Design review of a nanobody against a bacterial GYD domain protein

The starting design is a nanobody (VHH) modelled against a mostly helical face of a bacterial GYD domain protein.

Target: MSKYLFKSRLAPEGLKGLLSEGATARREAVERMVEGLGGRVESMYWAFGDDDVYVTAELPGNTSAAAMGMVVSSVGGVRTSTVVLLSADEIDEAARQKVQYRAPGA

Starting design: EVQLVESGGGVVQPGGSLRLSCAASGFLLSEYFMYWYRQAAGIERELIASILPLGVTYYVDSVKGRFTISRDNSENTMYLQMNSLRAEDTGLYYCTALNPKALFFGVSGPLDYWGQGTLVTVSS

Backbone model:
Amino acid sequence: MSKYLFKSRLAPEGLKGLLSEGATARREAVERMVEGLGGRVESMYWAFGDDDVYVTAELPGNTSAAAMGMVVSSVGGVRTSTVVLLSADEIDEAARQKVQYRAPGA
Amino acid sequence: EVQLVESGGGVVQPGGSLRLSCAASGFLLSEYFMYWYRQAAGIERELIASILPLGVTYYVDSVKGRFTISRDNSENTMYLQMNSLRAEDTGLYYCTALNPKALFFGVSGPLDYWGQGTLVTVSS
């Protein structure tokens, strides 16, 4: 399982849907959607910054996360981006991997 | 009017096969997140399989390799092919649809729809 952050900006139509259906119903629907990709939602918050909705979820891997992003984007009225999240342990493992680099002119 | 109607349930011996159908009306099932759930007696409903609008599928481990979810867009029907059935597969099987537009658009109406269920009994 890998962890992802989904950031979404809603069109005006999406905001009207939130007002009519409520945030709790929207969270429950997102949870069912993520479950259908073999994952689970860790957190979901609405914000008033550059994006309107922030979801952190665990999914089986990059293919599942990409499938979610593509399906959500294909329905229109929302822009979404996907950020891969790495734990401290994953960062430490990456730091132990040897990446050879030759500085130009060396 | 949105409706989901399951069919194809019945009694089958262990090791047998069944094909469940879910006929949709009032919407194009190819545009919805489509799911099969099952409920055994005394147990909460459990996700079995899903098919997304772009054709991406998922299966829970207990049915992977035995069950196949598919759809026929021309008949607006989803299927669950169940092979190598076991006693543990006995239960009421529901199809359900989740409207991705209702998650992110300002449209009226329910976020999801559920069928009435079709019973599958696996016994000798």

Numbering runs sequentially along each chain, not by an antibody scheme. The binder's CDR1 and CDR2 cover target Met33, Gly36, Leu37 and Val71, while CDR3 reaches across to target Leu10, Glu13 and Val78. Binder Tyr35, Thr96 and Asp112 make polar contacts with target Arg32. All structures and outcomes here are computed, and none has been measured in a laboratory.

1. F104I edits CDR3, where Phe104 rests against target Leu10, Val72 and Val78 and shares a backbone hydrogen bond with Gly14. The candidate scores level with the start, which remains the working design. Ile104 lies along target residues 75 to 78, while binder Leu103 takes over Val72 and Phe105 takes over Leu10. These neighbours appear to compensate for the missing ring.

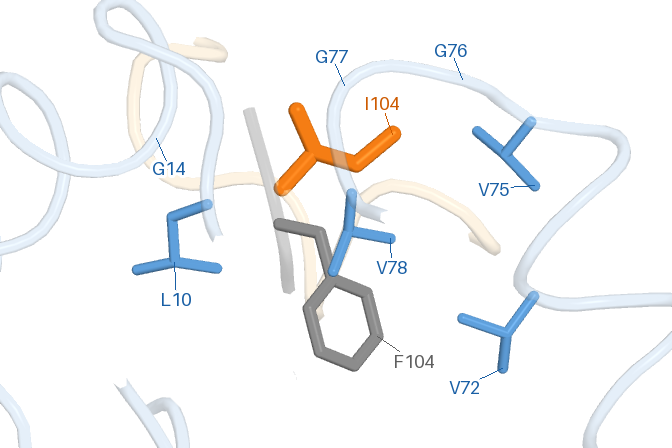
F104I near target Leu10, Val72 and Val78, with the old side chain gray, the new one orange and target residues blue. Only one of the repeated predictions is pictured each time, with dashes for its possible hydrogen bonds; the text goes by what most predictions agree on, which may be fewer bonds.

2. F33N replaces a CDR1 ring that lies on target Met33 and Val71. This is expected to be a weaker binder, and Phe33 stays. Asn33 only grazes those residues, and binder Tyr35 loses its hold on target Arg32. A small polar amide is probably a poor cover for this hydrophobic patch.

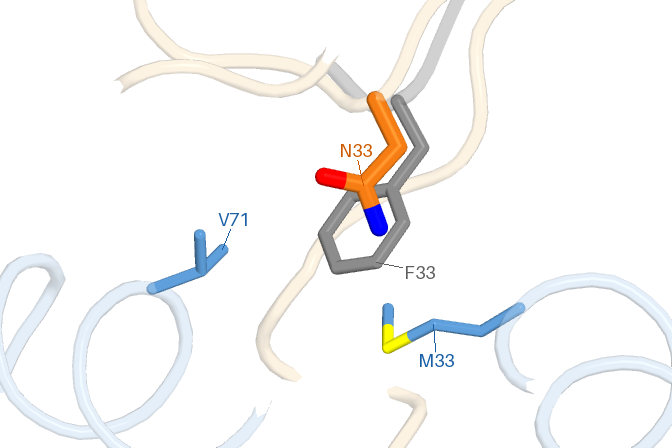
F33N beside target Met33 and Val71.

3. L103M, L111R and D112V arrive together in CDR3. Leu103 contacts target Ala29, Val30 and Met33, Leu111 touches target Ala25, and Asp112 forms a salt bridge with target Arg32. Predicted binding is about unchanged, so the edits are not kept. Met103 covers the same patch, and Arg111 pairs with target Glu21 but sits near the positive Arg26. Val112 gives up the salt bridge, while binder Tyr37 replaces Thr96 in hydrogen bonding to target Arg32. Gains and losses may cancel.

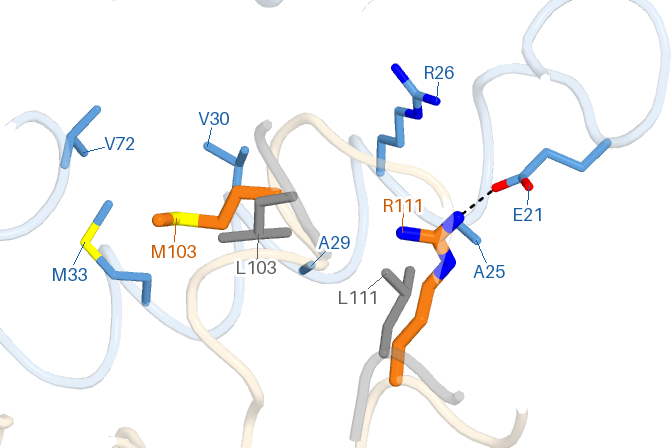
L103M and L111R with target Glu21, Arg26, Ala29, Val30 and Met33.

4. P53L changes a CDR2 proline that sits against target Val71. The candidate comes out ahead in the prediction and becomes the working design. Leu53 only brushes target Val71, Ser74 and Val75, and binder Leu54 leaves Val71, so the contacts do not explain the gain. Removing proline's backbone constraint may let the loop settle better.

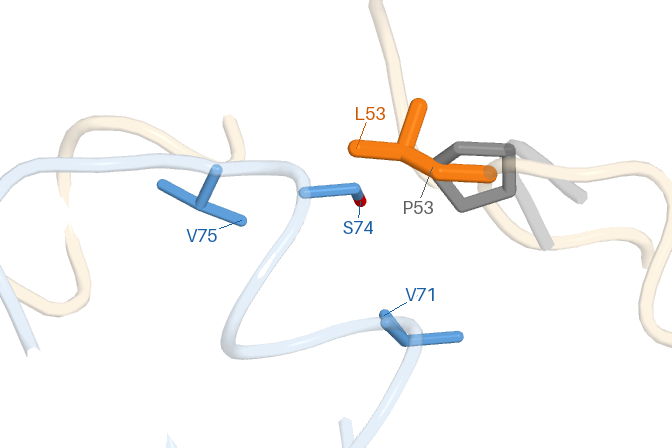
P53L near target Val71, Ser74 and Val75.

5. L52F, L98F and F105E span CDR2 and CDR3. Leu52 touches target Leu37 and Leu98 touches target Ala29, while Phe105 lies on target Glu13, Gly76 and Gly77, its backbone bonded to Arg26. The set is predicted to diminish binding and is dropped. Both new rings find contacts, but Glu105 scarcely reaches the target, and binder Tyr35 loses target Arg32. Trading a ring for a negative charge near target Glu13 is a plausible cost, though no edit is isolated.

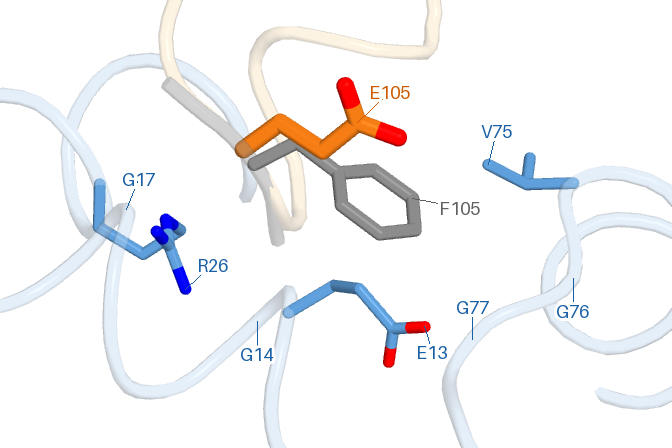
F105E with target Glu13, Gly17, Arg26, Gly76 and Gly77.

6. L103M is made alone, at the leucine covering target Ala29, Val30 and Met33. It is expected to enhance affinity and joins Leu53 in the working design. Met103 keeps those partners, while binder Leu52 gains target Val71 and Leu53 gains target Ser74. The flexible, unbranched side chain may fit the helix better and ease CDR2 into place. In candidate 3, the companion edits or the different background may have hidden this benefit.

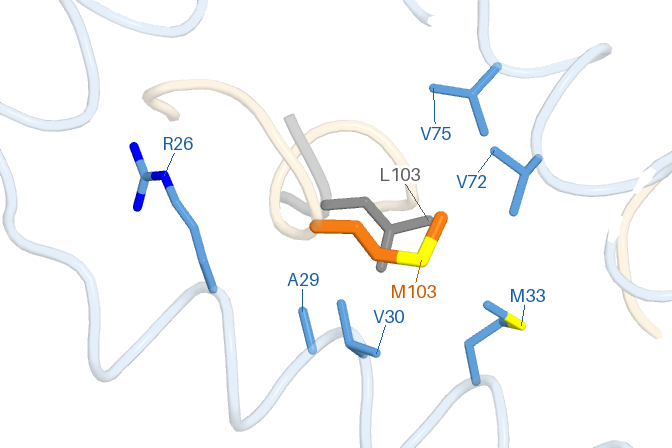
L103M against target Ala29, Val30 and Met33.

7. L52M, V107I and L111P are combined. Leu52 contacts target Leu37 and Val71, the Val107 backbone hydrogen bonds to target Glu21, and Leu111 now rests on target Glu28 and Ala29. The candidate scores far below the working design and is set aside. Met52 trades target Leu37 for Gly36, Ile107 hardly meets target Glu21, and Pro111 has no lasting contact. Proline may distort this end of CDR3, although the other edits could share the blame.

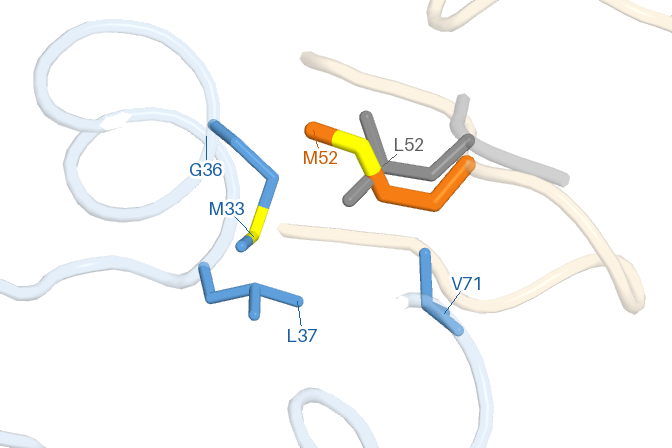
L52M among target Met33, Gly36, Leu37 and Val71.

8. Y35F, L52R and L53V alter CDR1 and CDR2. Tyr35 touches target Arg32 and Gly36 and hydrogen bonds to the Arg32 backbone. Leu52 covers target Leu37 and Val71, and Leu53 meets target Ser74 and Val75. The result is expected to be a much weaker binder and is not kept. It cannot be placed reliably on the target, so its contacts are unknown. Losing the tyrosine hydroxyl and putting a charge on a hydrophobic patch are both possible causes.

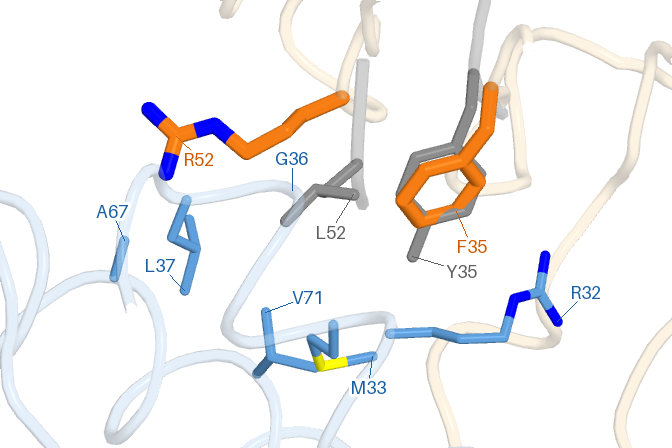
L52R and Y35F with target Arg32, Gly36, Leu37 and Val71.

9. L52A, L53H and L98F replace the leucines facing target Leu37 and Val71, Ser74 and Val75, and Ala29 and Arg32, respectively. The candidate falls far behind in the prediction, and the leucines stay. His53 meets target Val71 and hydrogen bonds to Ser74, and Phe98 keeps the old partners, but Ala52 makes no consistent contact. A gap at position 52 or crowding by the new rings could be responsible.

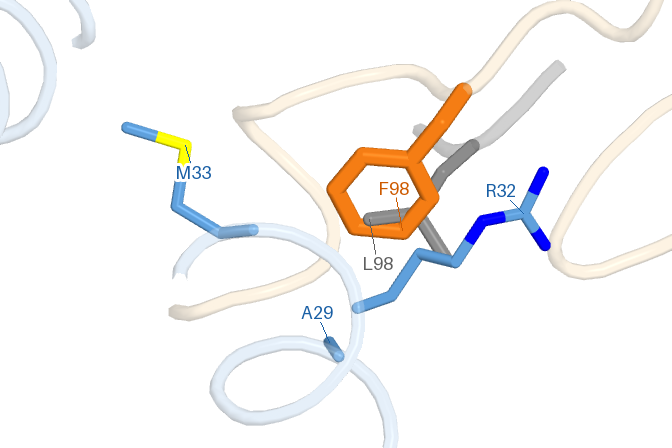
L98F beside target Ala29, Arg32 and Met33.

10. G106P edits a CDR3 glycine in faint contact with target Gly17, Glu21 and Arg26. The prediction barely moves, and the working design is unchanged. Pro106 settles on target Gly17, while binder Leu52 loses target Val71. The loop seems to tolerate a rigid residue here without a net gain.

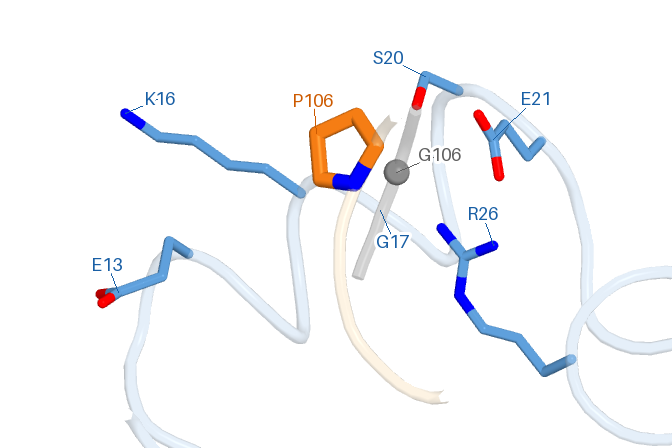
G106P near target Gly17, Glu21 and Arg26.

11. K101I replaces a CDR3 lysine that hydrogen bonds to the backbone of target Val75. The edit is expected to reduce affinity sharply and is discarded. Ile101 leans on Val75 without that bond, and binder Leu53 and Leu54 both lose target Ser74. A long, positive side chain probably suits the exposed carbonyls at this helix end better than a branched hydrocarbon does.

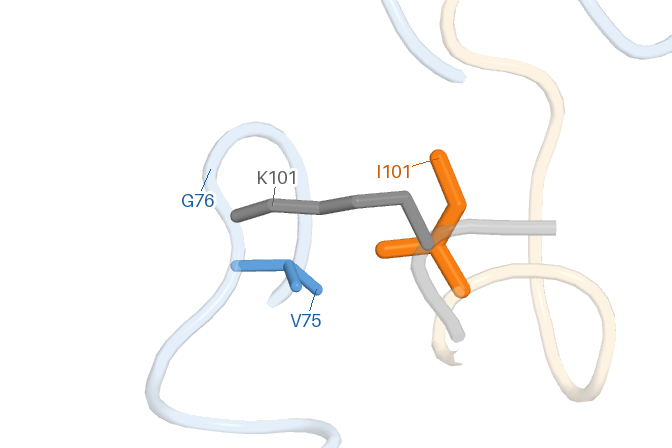
K101I at target Val75 and Gly76, with the old binder laid onto the new pose.

12. D112V removes the CDR3 carboxylate that pairs with target Arg32. The candidate scores about even with the working design, which keeps Asp112. The salt bridge and the hydrogen bond from binder Thr96 are gone, but Val112 lies against target Arg32, which may offset the loss.

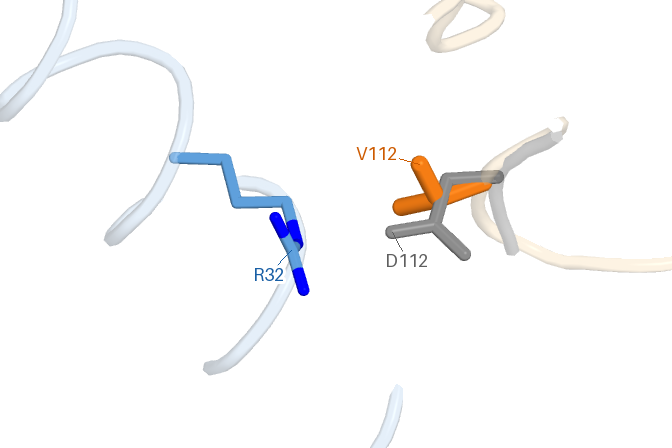
D112V beside target Arg32.

13. P100V, F104L and L111P all fall in CDR3. Pro100 skims target Val75, Phe104 contacts target Leu10, Val72 and Val78, and Leu111 touches target Glu28 and Ala29. Together they are predicted to diminish binding greatly, and none is retained. Val100 meets target Met33 and Val75, Leu104 leaves target Leu10 and Val72 for Arg26 and Val75, and Pro111 again finds no stable partner. Since position 104 tolerated isoleucine, suspicion falls on the proline shared with candidate 7, though it is not tested alone.

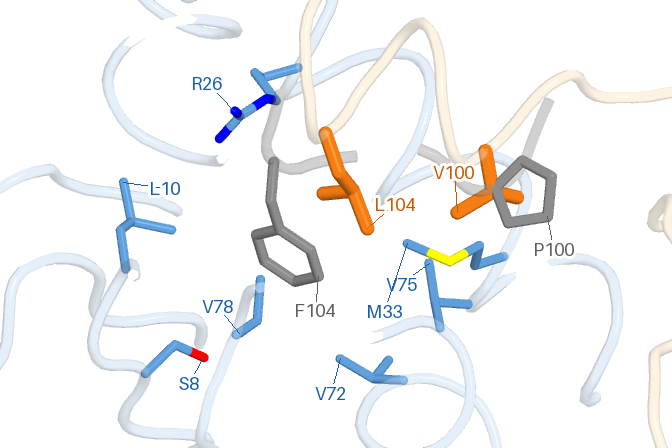
F104L and P100V with target Leu10, Met33, Val72, Val75 and Val78.

14. L53F puts a ring where CDR2's Leu53 meets target Ser74 and Val75. It scores far below the working design, so leucine stays. Phe53 keeps both partners and adds target Val71, while binder Leu54 loses target Ser74 and Phe105 shifts from target Gly14 to Gly76. These contacts hardly explain so large a drop, but the ring may be too bulky for the loop to seat well.

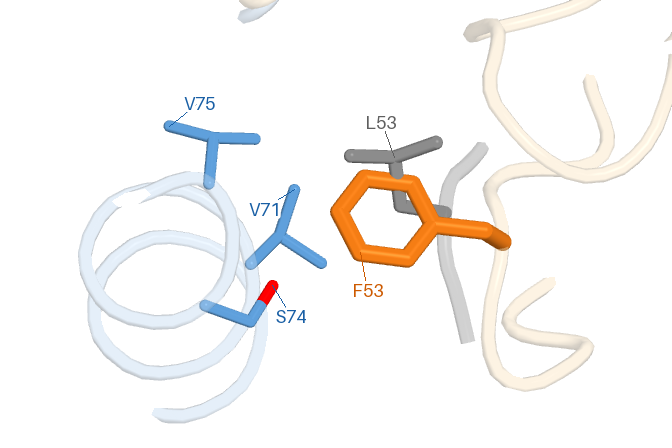
L53F against target Val71, Ser74 and Val75.

15. K101R, G106P and L111R are made together in CDR3. Lys101 bonds to the backbone of target Val75, Gly106 grazes target Gly17, Glu21 and Arg26, and Leu111 sits on target Glu28 and Ala29. The set is predicted to boost binding, and all three enter the working design. Arg111 forms a salt bridge with target Glu21 and touches Ala25, Pro106 rests on target Glu13 and Gly17, and Arg101 only brushes target Val75 and Gly76. The new charge pair may contribute, but L111R and G106P each appeared in an earlier tie, so credit belongs to the combination.

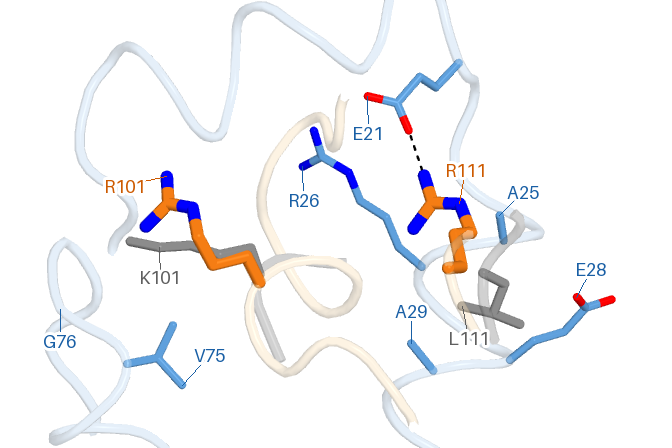
L111R and K101R with target Glu21, Ala25, Val75 and Gly76.

16. D112V is applied to the updated working design, where Asp112 still pairs with target Arg32. The candidate comes out behind in the prediction, and aspartate stays. Binder Thr96 again loses its hydrogen bond, and Val112 now has no persistent contact. Unlike in candidates 3 and 12, nothing new engages target Arg32, which may explain why the same edit costs more here.

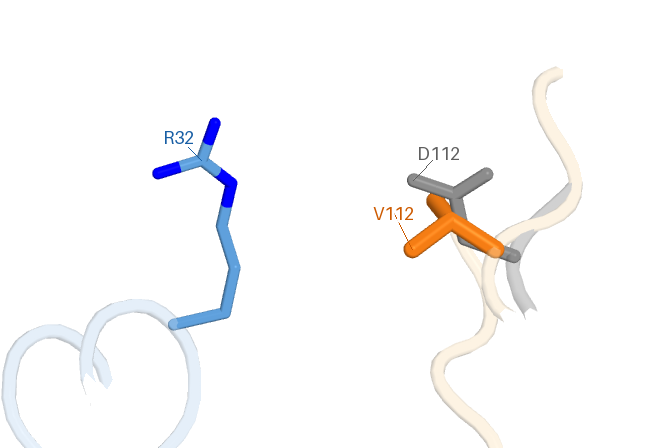
D112V and target Arg32.

17. M103D replaces the CDR3 methionine lying on target Ala29, Val30 and Met33. This is expected to be a far weaker binder, and Met103 is retained. No dependable binding geometry emerges. Burying a short, charged side chain on a nonpolar patch that accepts leucine and methionine is the likely penalty.

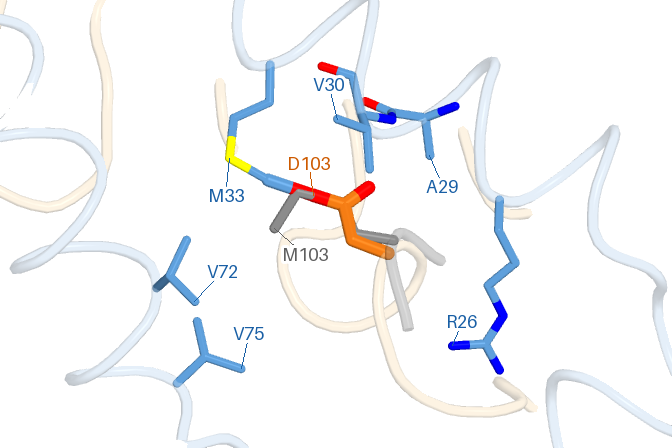
M103D with target Ala29, Val30 and Met33.

The best design overall is candidate 15, which carries P53L, K101R, L103M, G106P and L111R. It scores far above the start, and its interface is predicted with confidence.

Final design: EVQLVESGGGVVQPGGSLRLSCAASGFLLSEYFMYWYRQAAGIERELIASILLLGVTYYVDSVKGRFTISRDNSENTMYLQMNSLRAEDTGLYYCTALNPRAMFFPVSGPRDYWGQGTLVTVSS

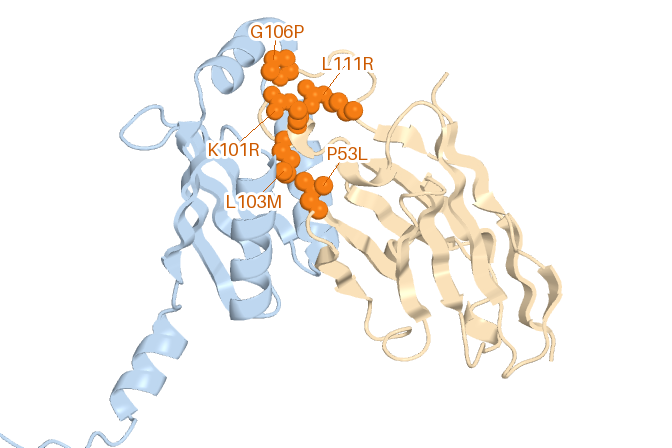
The final complex, with the target pale blue, the binder pale orange and side chains that differ from the start as orange spheres.

The predictions favor a binder with a hydrophobic centre: Phe33 over target Met33 and Val71, Met103 over target Ala29, Val30 and Met33, and large nonpolar residues at 104 and 105 around target Leu10 and Val78. Position 104 accepts isoleucine as well as phenylalanine. In CDR2, leucine is preferred to proline or phenylalanine at 53. Leu52 is also worth keeping, although its replacements appear only alongside other edits.

Around that centre, the predictions favor complementary polar groups: Tyr35, Thr96 and Asp112 for target Arg32, and a long basic residue at 101 near target Val75. Arg111, facing target Glu21, is favored in company with Arg101 and Pro106. The predictions argue against asparagine at 33, aspartate at 103 and isoleucine at 101, and less certainly against proline at 111 and glutamate at 105. The Asp112 salt bridge looks dispensable in some backgrounds, but the best design is predicted to bind more strongly with it.